# Shaping a minibinder against a Bacillaceae cysteine-rich domain-containing protein

The target is a cysteine-rich domain-containing protein from Bacillaceae.

Target sequence: MQTLTGLLGFYQRSGLQKVVRKSGMMKLLPDSLSTMEKVLPNVPSIKELKNRPTYLPAKTDVKKRVAFFSGCLMDTMFMKTNDSTMKLLQLAGCEIIIPTGQACCGALHGHSGEKGGAKELAKRNILAFEELSVDYIITNAGGCGAFLIEYDHLLKDDLFWAERAKHFSAKLKDISSILVEMEFHKKELTLPSQVITYQDSCHLRNVMQTSEEPRILLKAIKNTEYREMKNADSCCGSAGIYNIVESEMSMQILDSKMKTAKATEATTIVTANPGCLLQMKLGIEREGLSYQVRAVHIVDILLEAFEKENRSEIY

Starting minibinder: KKKKKIKLVIIIMNLLTKIMSELIKLLYVEQGMYDEEELNKLVDKFEKKMKKTKKKIIKKVEEED

Backbone model:
Amino acid sequence: MQTLTGLLGFYQRSGLQKVVRKSGMMKLLPDSLSTMEKVLPNVPSIKELKNRPTYLPAKTDVKKRVAFFSGCLMDTMFMKTNDSTMKLLQLAGCEIIIPTGQACCGALHGHSGEKGGAKELAKRNILAFEELSVDYIITNAGGCGAFLIEYDHLLKDDLFWAERAKHFSAKLKDISSILVEMEFHKKELTLPSQVITYQDSCHLRNVMQTSEEPRILLKAIKNTEYREMKNADSCCGSAGIYNIVESEMSMQILDSKMKTAKATEATTIVTANPGCLLQMKLGIEREGLSYQVRAVHIVDILLEAFEKENRSEIY
Amino acid sequence: KKKKKIKLVIIIMNLLTKIMSELIKLLYVEQGMYDEEELNKLVDKFEKKMKKTKKKIIKKVEEED
């Protein structure tokens, strides 16, 4: 985790990125690598990483007390999306605990790849969250959420951990699910006129059984048109990983997704995990559509829609 | 000119390769995947491909005038 943030931050801030992009060297790189370089977000500064909160109060009267699972990639490369998630929770009436002892798959695996296993990571996360007096543990990345729910199965044969894992998994809730429960879709949400479509995260849909909630939230945004993508429920297939290595199968999956997304004529493609998000950004860039189409995480577009309406109503 | 350009290619290719190798590791784990042997093979395959690509780019720069 720190290695990626350090290397990418140096590349982005040292002037090397500008030199690479202006020199024509990008033309010499494999297409997927050059395209991925274009779509990767700017990494946060060291100051921003040190300022991550451990507690956030509700912005209204407190209705729920929740814990937030920060993730690995979400906690660094997509830290702004994590910030949006926490702000949406505050606006919905949640106070938020962000336990410092939590592990994410990326951070622990990156540091403990020779020493750790899935069961060790699960035990560390259960320990970090189990003593918190919270209604839910909130995730904003469908892949991470699905993995955390599977802890009860992963540890089912461990007499010491089985019941603890069951209790942990029972508290998990995706950001879209709690926002619908807290009636966030009934707030004033609006954007400039645009067509929005949604790509399911297969883990969110199939493991967390969360597919209607994202659509309820997106359809509530005024002045926009929601259009359902054909085969939106089809899995992206870990495409971010395999698109980097350019496997034939992953590129076929990407091309198929782009065909169905383009058929909606949407200018905004929404998804719910970093892998699918990077895949959509890769497809948009690969097809030369970046001037017309954007891919965003659902929490970022919801916060955008909330802030747009509320800035208009200051008076 | 050509020597300076080749040095720059080496530096940039090594840096980009390392960045993308770390991204592969984080995405692998973020997807809930934890087979260390599979991950190491995937990263090795990617790095070997990038090493071949780096050699091709250097060869093209050496052949251009």
């Amino acid at each position: 985790m720190q290695t990626l943030t350090g290397l990418l931050g140096f590349y982005q801030r040292s002037g090397l990125q500008k030199v690479v992009r202006k020199s024509g060297m990008m033309k010499l790189l494999p297409d997927s690598l050059s395209t991925m370089e274009k779509v990767l977000p700017n990494v946060p500064s060291i100051k921003e990483l040190k300022n991550r909160p451990t507690y956030l109060p509700a912005k209204t009267d407190v209705k729920k007390r929740v814990a937030f699972f920060s993730g690995c990639l979400m906690d660094t490369m997509f830290m702004k999306t994590n910030d949006s998630t926490m702000k949406l929770l505050q606006l919905a009436g949640c106070e938020i605990i962000i336990p410092t002892g939590q592990a994410c798959c990326g951070a622990l695996h990156g540091h403990s790849g020779e020493k750790g296993g899935a069961k060790e990571l699960a035990k560390r996360n259960i320990l970090a969250f189990e003593e918190l007096s919270v209604d839910y543990i909130i995730t904003n990345a469908g892949g991470c959420g699905a993995f955390l729910i599977e802890y009860d199965h992963l540890l089912k044969d461990d007499l010491f951990w089985a019941e603890r894992a069951k209790h942990f998994s029972a508290k998990l809730k995706d950001i879209s699910s709690i926002l619908v429960e807290m009636e966030f879709h009934k707030k004033e949400l609006t954007l400039p006129s645009q067509v929005i479509t949604y790509q399911d995260s297969c883990h969110l849909r199939n493991v967390m059984q969360t597919s209607e909630e994202p659509r309820i939230l997106l359809k509530a945004i005024k002045n926009t048109e929601y259009r359902e993508m054909k085969n939106a429920d089809s899995c992206c297939g870990s495409a971010g990983i395999y698109n980097i290595v350019e496997s034939e199968m992953s590129m076929q999956i990407l091309d198929s997704k782009m065909k169905t997304a383009k058929a909606t004529e949407a200018t905004t493609i929404v998804t719910a995990n970093p892998g699918c998000l990077l895949q959509m950004k890769l497809g948009i860039e690969r097809e030369g559509l970046s001037y017309q189409v954007r891919a965003v995480h659902i929490v970022d577009i919801l916060l955008e829609a909330f802030e747009k309406e509320n800035r208009s109503e200051i008076y | 000119k050509k020597k300076k350009k080749i040095k720059l290619v080496i530096i940039i290719m090594n840096l980009l390769t390392k960045i993308m190798s770390e991204l592969i590791k984080l995405l692998y784990v973020e997807q809930g995947m934890y087979d260390e042997e599979e991950l190491n093979k995937l990263v090795d395959k990617f790095e070997k491909k990038m090493k071949k690509t780096k050699k091709k780019i250097i060869k093209k720069v050496e052949e251009e005038d």

All structures and effects described here come from computation, and none has been measured experimentally.

## The helix faces and their edges

The first candidate carries Ile57→Val in the binder's second helix, where isoleucine rests against target Leu28. Predicted affinity is about the same, so the starting sequence remains the best design so far. Valine still reaches target Leu28, suggesting that isoleucine's extra carbon adds little.

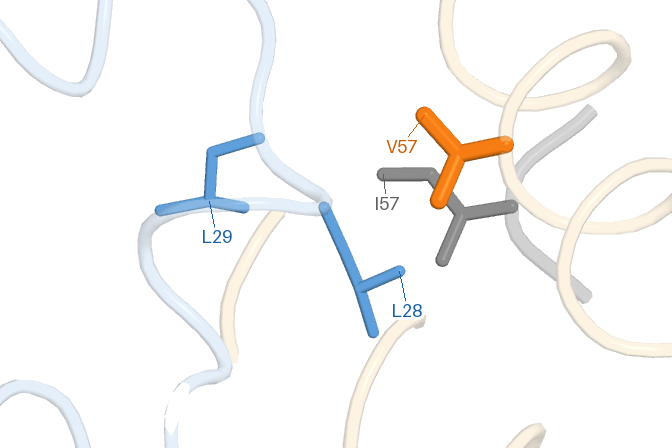
Ile57→Val beside target Leu28 and Leu29, with the old side chain in gray, the new one in orange and target residues in blue. The close-ups each come from a single predicted structure, whose polar contacts are dashed; some don't hold up in repeat predictions, and the text doesn't count them.

Next comes Ile12→Arg + Leu23→Ile, both in the first helix. Binder Ile12 touches target Val20 and Met25, while Leu23 sits among target Met36, Leu40, Met77 and Ile244. Computed binding goes down, and the pair is dropped. No reliable bound arrangement emerges. Either swap could be responsible: arginine brings charge to a nonpolar patch, and isoleucine branches closer to the backbone than leucine, changing its fit.

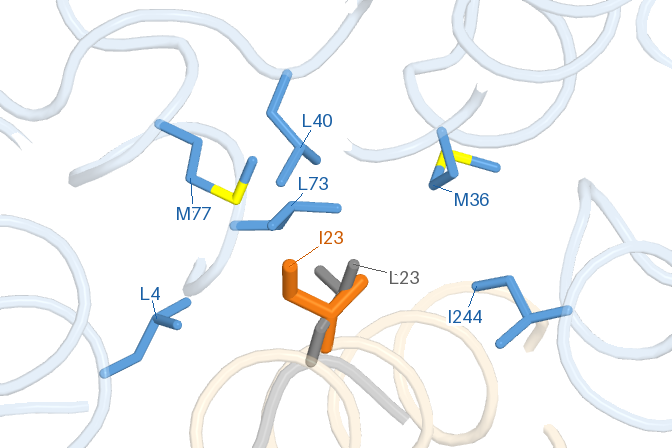
Leu23→Ile among target Met36, Leu40, Met77 and Ile244.

Ile19→Leu + Ile24→Trp + Tyr34→Gln + Lys49→Gln spans both helices and their connecting loop. Binder Ile19 meets target Leu7, Leu8 and Tyr11, Ile24 meets target Ile244, and Tyr34 meets target Phe147. Binder Lys49 hydrogen-bonds to the backbone of target Val245 and forms a salt bridge with target Glu246. The predicted effect is negative, and the swaps are discarded. The binder cannot be placed with confidence. Crowding by the bulky tryptophan is plausible, but that swap is not tested alone.

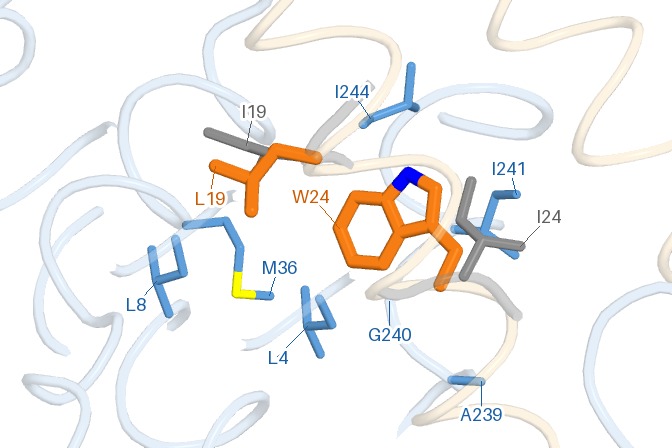
Ile19→Leu + Ile24→Trp near target Leu4, Leu8, Ile241 and Ile244.

Lys18→Arg changes a first-helix residue lying against target Leu7. Computed binding holds steady, and lysine stays. Arginine makes the same contact, probably because both side chains offer a nonpolar stem beneath a charged tip.

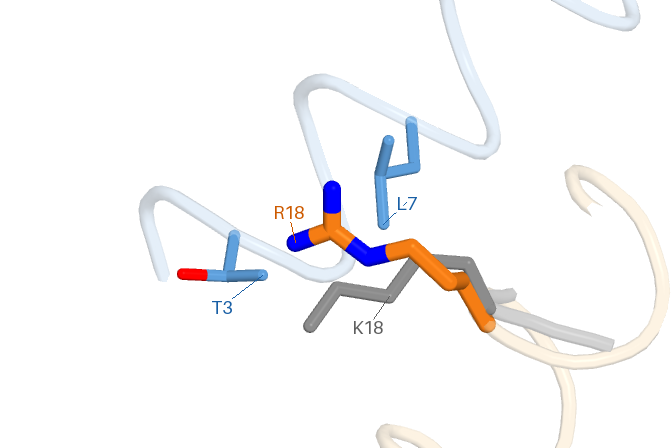
Lys18→Arg next to target Thr3 and Leu7.

Glu36→Lys reverses a charge early in the second helix, where glutamate touches target Gly113 and lies near the similarly charged target Glu114. The predicted effect is neutral, and the swap is not kept. Lysine lies against target Ser112. Removing a repulsion might seem useful, but water may already screen these charges.

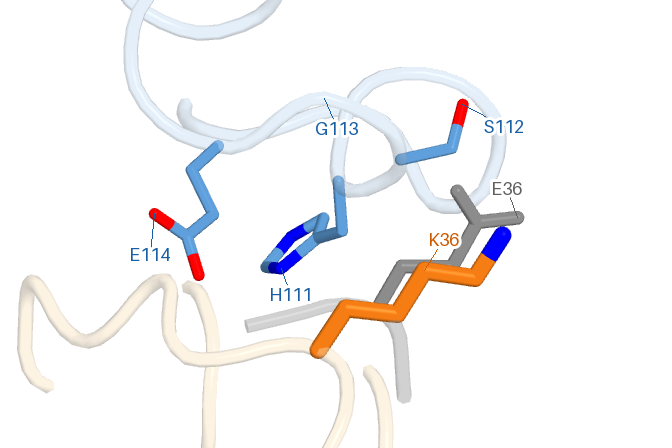
Glu36→Lys alongside target Ser112, Gly113 and Glu114.

Another candidate combines Leu8→Arg + Leu15→Ile + Lys18→Tyr + Lys49→Leu. Binder Leu8 grazes target Val19, Leu15 lies against target Leu7, Phe10 and Tyr11, and Lys18 also touches target Leu7. Binder Lys49 has its polar links to target Val245 and Glu246. Together the swaps are expected to hurt, and they are left behind.

Binder Arg8 finds no steady partner, Ile15 only brushes target Leu16, Tyr18 meets target Thr3 and Leu7, and Leu49 meets target Pro30. Binder Ile19 also loses target Tyr11. Looser packing around the target's aromatic rings is a likely contributor.

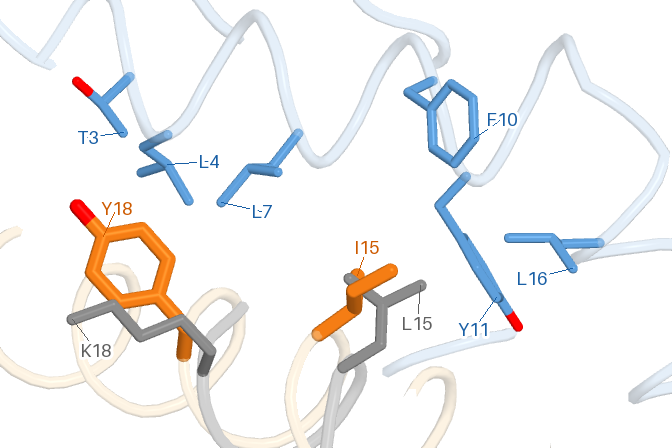
Leu15→Ile + Lys18→Tyr facing target Thr3, Leu7, Phe10 and Tyr11.

## The hydrophobic center and its neighbors

In Leu16→Phe + Glu22→Gly + Leu27→Met + Glu36→Asp, binder Leu16 starts against target Tyr11 and Glu22 against target Thr3 and Leu4. Binder Leu27 sits among target Leu73, Ile241 and Leu278, and Glu36 by target Gly113. Predicted affinity is lower, so the set is rejected. The modelled complex is too uncertain to supply new contacts. Glycine may weaken the helix, or phenylalanine may crowd its neighbors.

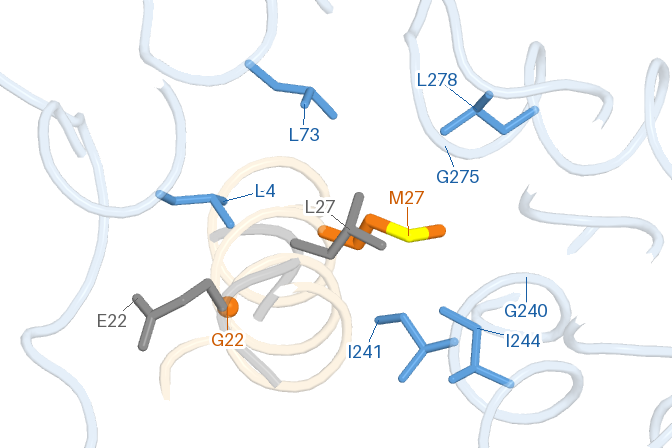
Leu27→Met + Glu22→Gly with target Leu4, Leu73, Ile241 and Leu278.

Tyr28→Leu + Met50→Gln alters one residue in each helix, touching target Ile241 and Leu33 respectively. Computed binding hardly moves, and neither is retained. Binder Leu28 now meets target Ser238 and Tyr242, while Gln50 still lies on target Leu33. Contacts gained and lost elsewhere may roughly cancel.

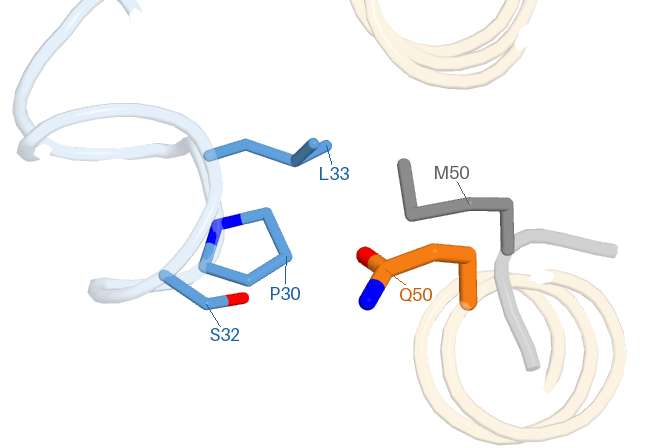
Met50→Gln near target Pro30, Ser32 and Leu33.

Leu23→Asn changes only the leucine nestled among target Met36, Leu40, Met77 and Ile244. The predicted effect is negative, and leucine stays. No dependable bound structure results, but here a single swap is responsible. Asparagine is shorter and polar, so it probably underfills a hydrophobic pocket that offers its amide few hydrogen-bond partners.

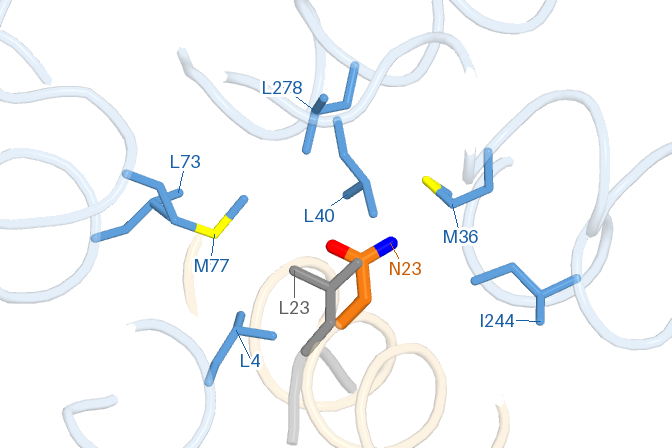
Leu23→Asn surrounded by target Met36, Leu40, Met77 and Ile244.

Glu22→Gln + Glu30→Asp modifies two acidic residues of the first helix. Binder Glu22 touches target Thr3 and Leu4, while Glu30 contacts target Leu73 and Pro274 and hydrogen-bonds to that leucine's backbone. Predicted affinity is essentially unchanged, and the pair is set aside. Binder Gln22 keeps the same partners. Asp30 stays on target Pro274 but bonds to the backbone of target Gly275, perhaps an even exchange.

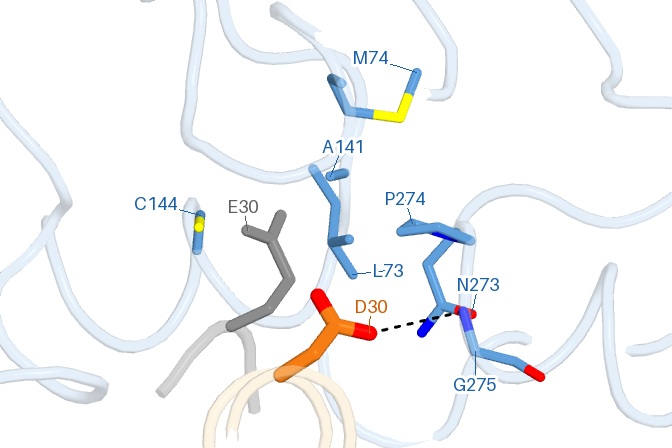
Glu30→Asp beside target Leu73, Pro274 and Gly275.

The next candidate is Glu22→Asp + Leu23→Ala + Met33→Ile + Glu36→Ala. Binder Glu22 lies on target Thr3 and Leu4, Leu23 fills its pocket, and Glu36 touches target Gly113. In the binder's loop, Met33 skims target Ser238, Ile241 and Tyr242. Computed binding goes down, and nothing carries forward. The binder's placement is uncertain. Alanine would leave much of the pocket empty, consistent with the asparagine result, though the other swaps may contribute.

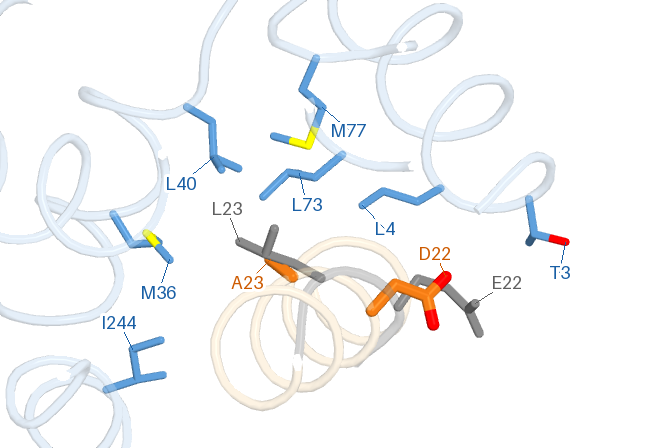
Leu23→Ala + Glu22→Asp with target Thr3, Leu4, Met36 and Leu40.

## Around the connecting loop

Val29→Leu enlarges a residue near the end of the first helix that touches target Gly106. It is expected neither to help nor to hurt, so valine remains. Leucine reaches target Ala107 as well as Gly106, showing that an added contact need not raise predicted affinity.

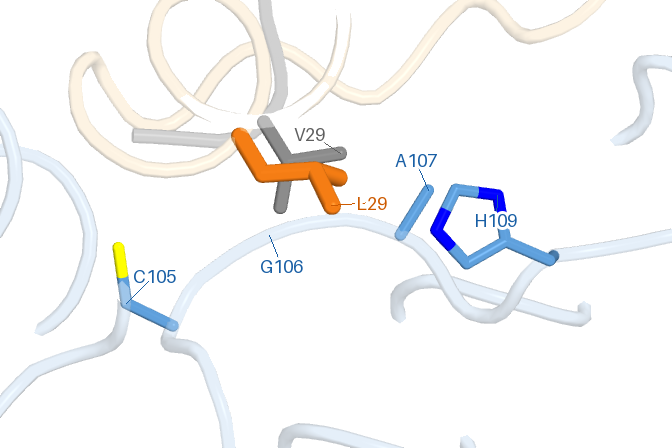
Val29→Leu against target Gly106 and Ala107.

Leu27→Gln + Gln31→Glu + Met33→Leu + Leu42→Gln reworks the loop and its flanks. Binder Leu27 contacts target Leu73, Ile241 and Leu278, and Leu42 contacts target Ile241, Tyr242 and Val245. Binder Gln31 grazes target His203, Ser238, Ile241 and Gly275, while Met33 skims the patch around target Tyr242. Predicted affinity stays about level, and the best design so far is unchanged.

The binder shifts on the target. Its Gln27 and Glu31 both hydrogen-bond to the backbone of target Gly237, its Leu33 has no steady partner, and its Gln42 keeps only target Tyr242. New polar bonds may offset lost packing, but the shift obscures individual effects.

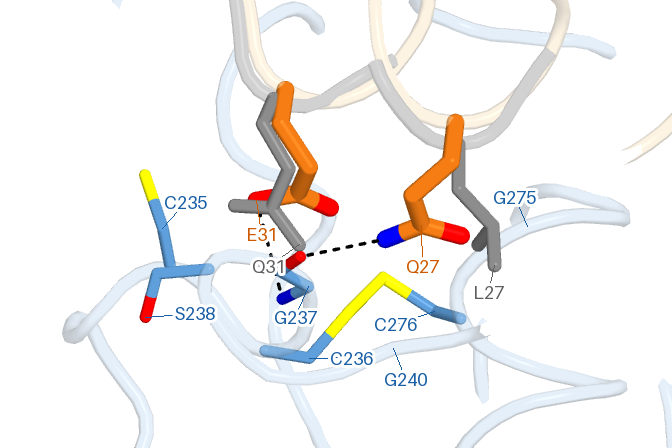
Leu27→Gln + Gln31→Glu near target Gly237 and Gly240, with the old binder laid onto the new pose.

## Across both helices

Met20→Phe replaces a first-helix side chain lying among target Leu33, Met36, Glu37 and Leu40. Predicted affinity is higher, and this becomes the best design so far. Phenylalanine keeps target Leu33, Met36 and Glu37, and reaches target Ile244 in place of Leu40. Binder Ile24 and Lys45 gain contact with target Val245, although binder Leu23 loses target Met36 and Met77. The broad, rigid ring probably fills this mostly nonpolar space better than flexible methionine.

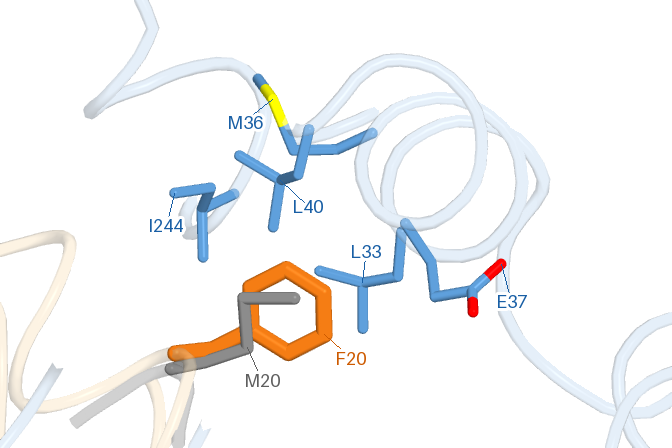
Met20→Phe among target Leu33, Met36, Glu37, Leu40 and Ile244.

With Phe20 in place, Glu37→Asp + Lys49→Met changes the second helix. Binder Glu37 has no steady target contact, and Lys49 at this stage hydrogen-bonds to the backbone of target Val245. Computed binding goes up, and both swaps carry forward. Binder Asp37 remains without a partner, Met49 only brushes target Ile244 and Val245, and Phe20 gains target Leu40. These small changes do not clearly explain the improvement.

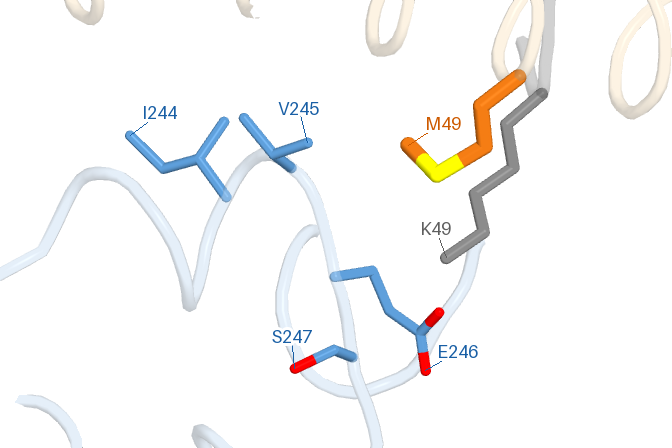
Lys49→Met beside target Ile244, Val245 and Glu246.

That design then receives Ile11→Phe + Gln31→Glu + Glu36→Tyr + Lys56→Arg. Binder Ile11 and Lys56 lack steady partners, Gln31 hydrogen-bonds through its backbone to target His203, and Glu36 now touches target His109. The predicted effect is positive, and the set is kept.

Binder Phe11 reaches from the first helix to target Phe10 and Leu16. Glu31 keeps its backbone bond, rests on target Ala239, and hydrogen-bonds to target Asn273 and the backbone of target Gly275. Binder Tyr36 lies against target Glu114, while Arg56 remains free. The added aromatic packing and hydrogen bonds are plausible causes, but no swap can be credited alone.

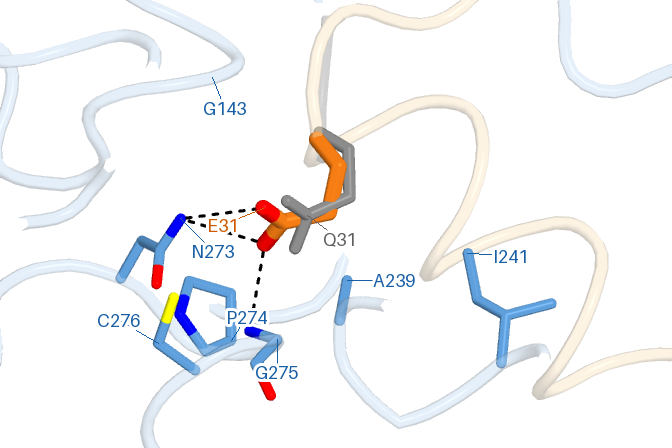
Gln31→Glu with target Ala239, Asn273 and Gly275.

## The whole interface

This candidate is the best overall, with far higher predicted affinity than the starting design. It carries Ile11→Phe + Met20→Phe + Gln31→Glu + Glu36→Tyr + Glu37→Asp + Lys49→Met + Lys56→Arg.

Final sequence: KKKKKIKLVIFIMNLLTKIFSELIKLLYVEEGMYDYDELNKLVDKFEKMMKKTKKRIIKKVEEED

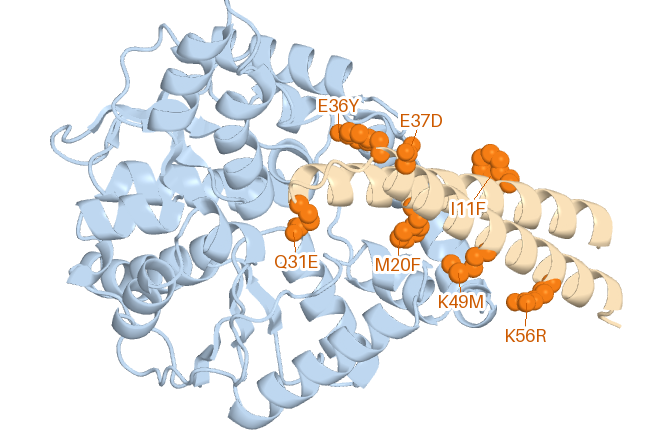
The final complex, with the target in pale blue, the binder in pale orange and side chains that differ from the start as orange spheres.

The predictions favor a continuous hydrophobic face on the binder's first helix. The clearest evidence supports phenylalanine at position 20, against target Leu33 and Met36, and leucine at 23, beside target Leu40 and Ile244. Nonpolar residues at binder positions 12, 15, 16, 19, 24, 26 and 27 complete that face, and a ring at 11 extends it. From the second helix, binder Leu42, Phe46, Met49 and Met50 add supporting packing.

Near the loop, the favored design uses hydrogen-bond acceptors: binder Glu30 engages the backbone of target Cys72, Leu73 and Met74, and binder Glu31 engages target Asn273 and Gly275. Conservative swaps at binder positions 18, 29 and 57, or charge reversal at 36, make little predicted difference.

Above all, the predictions argue against a small polar residue at binder position 23. Charge at 12, isoleucine at 15, glycine at 22, alanine or isoleucine at 23 and tryptophan at 24 also deserve caution, although each appears only alongside other swaps.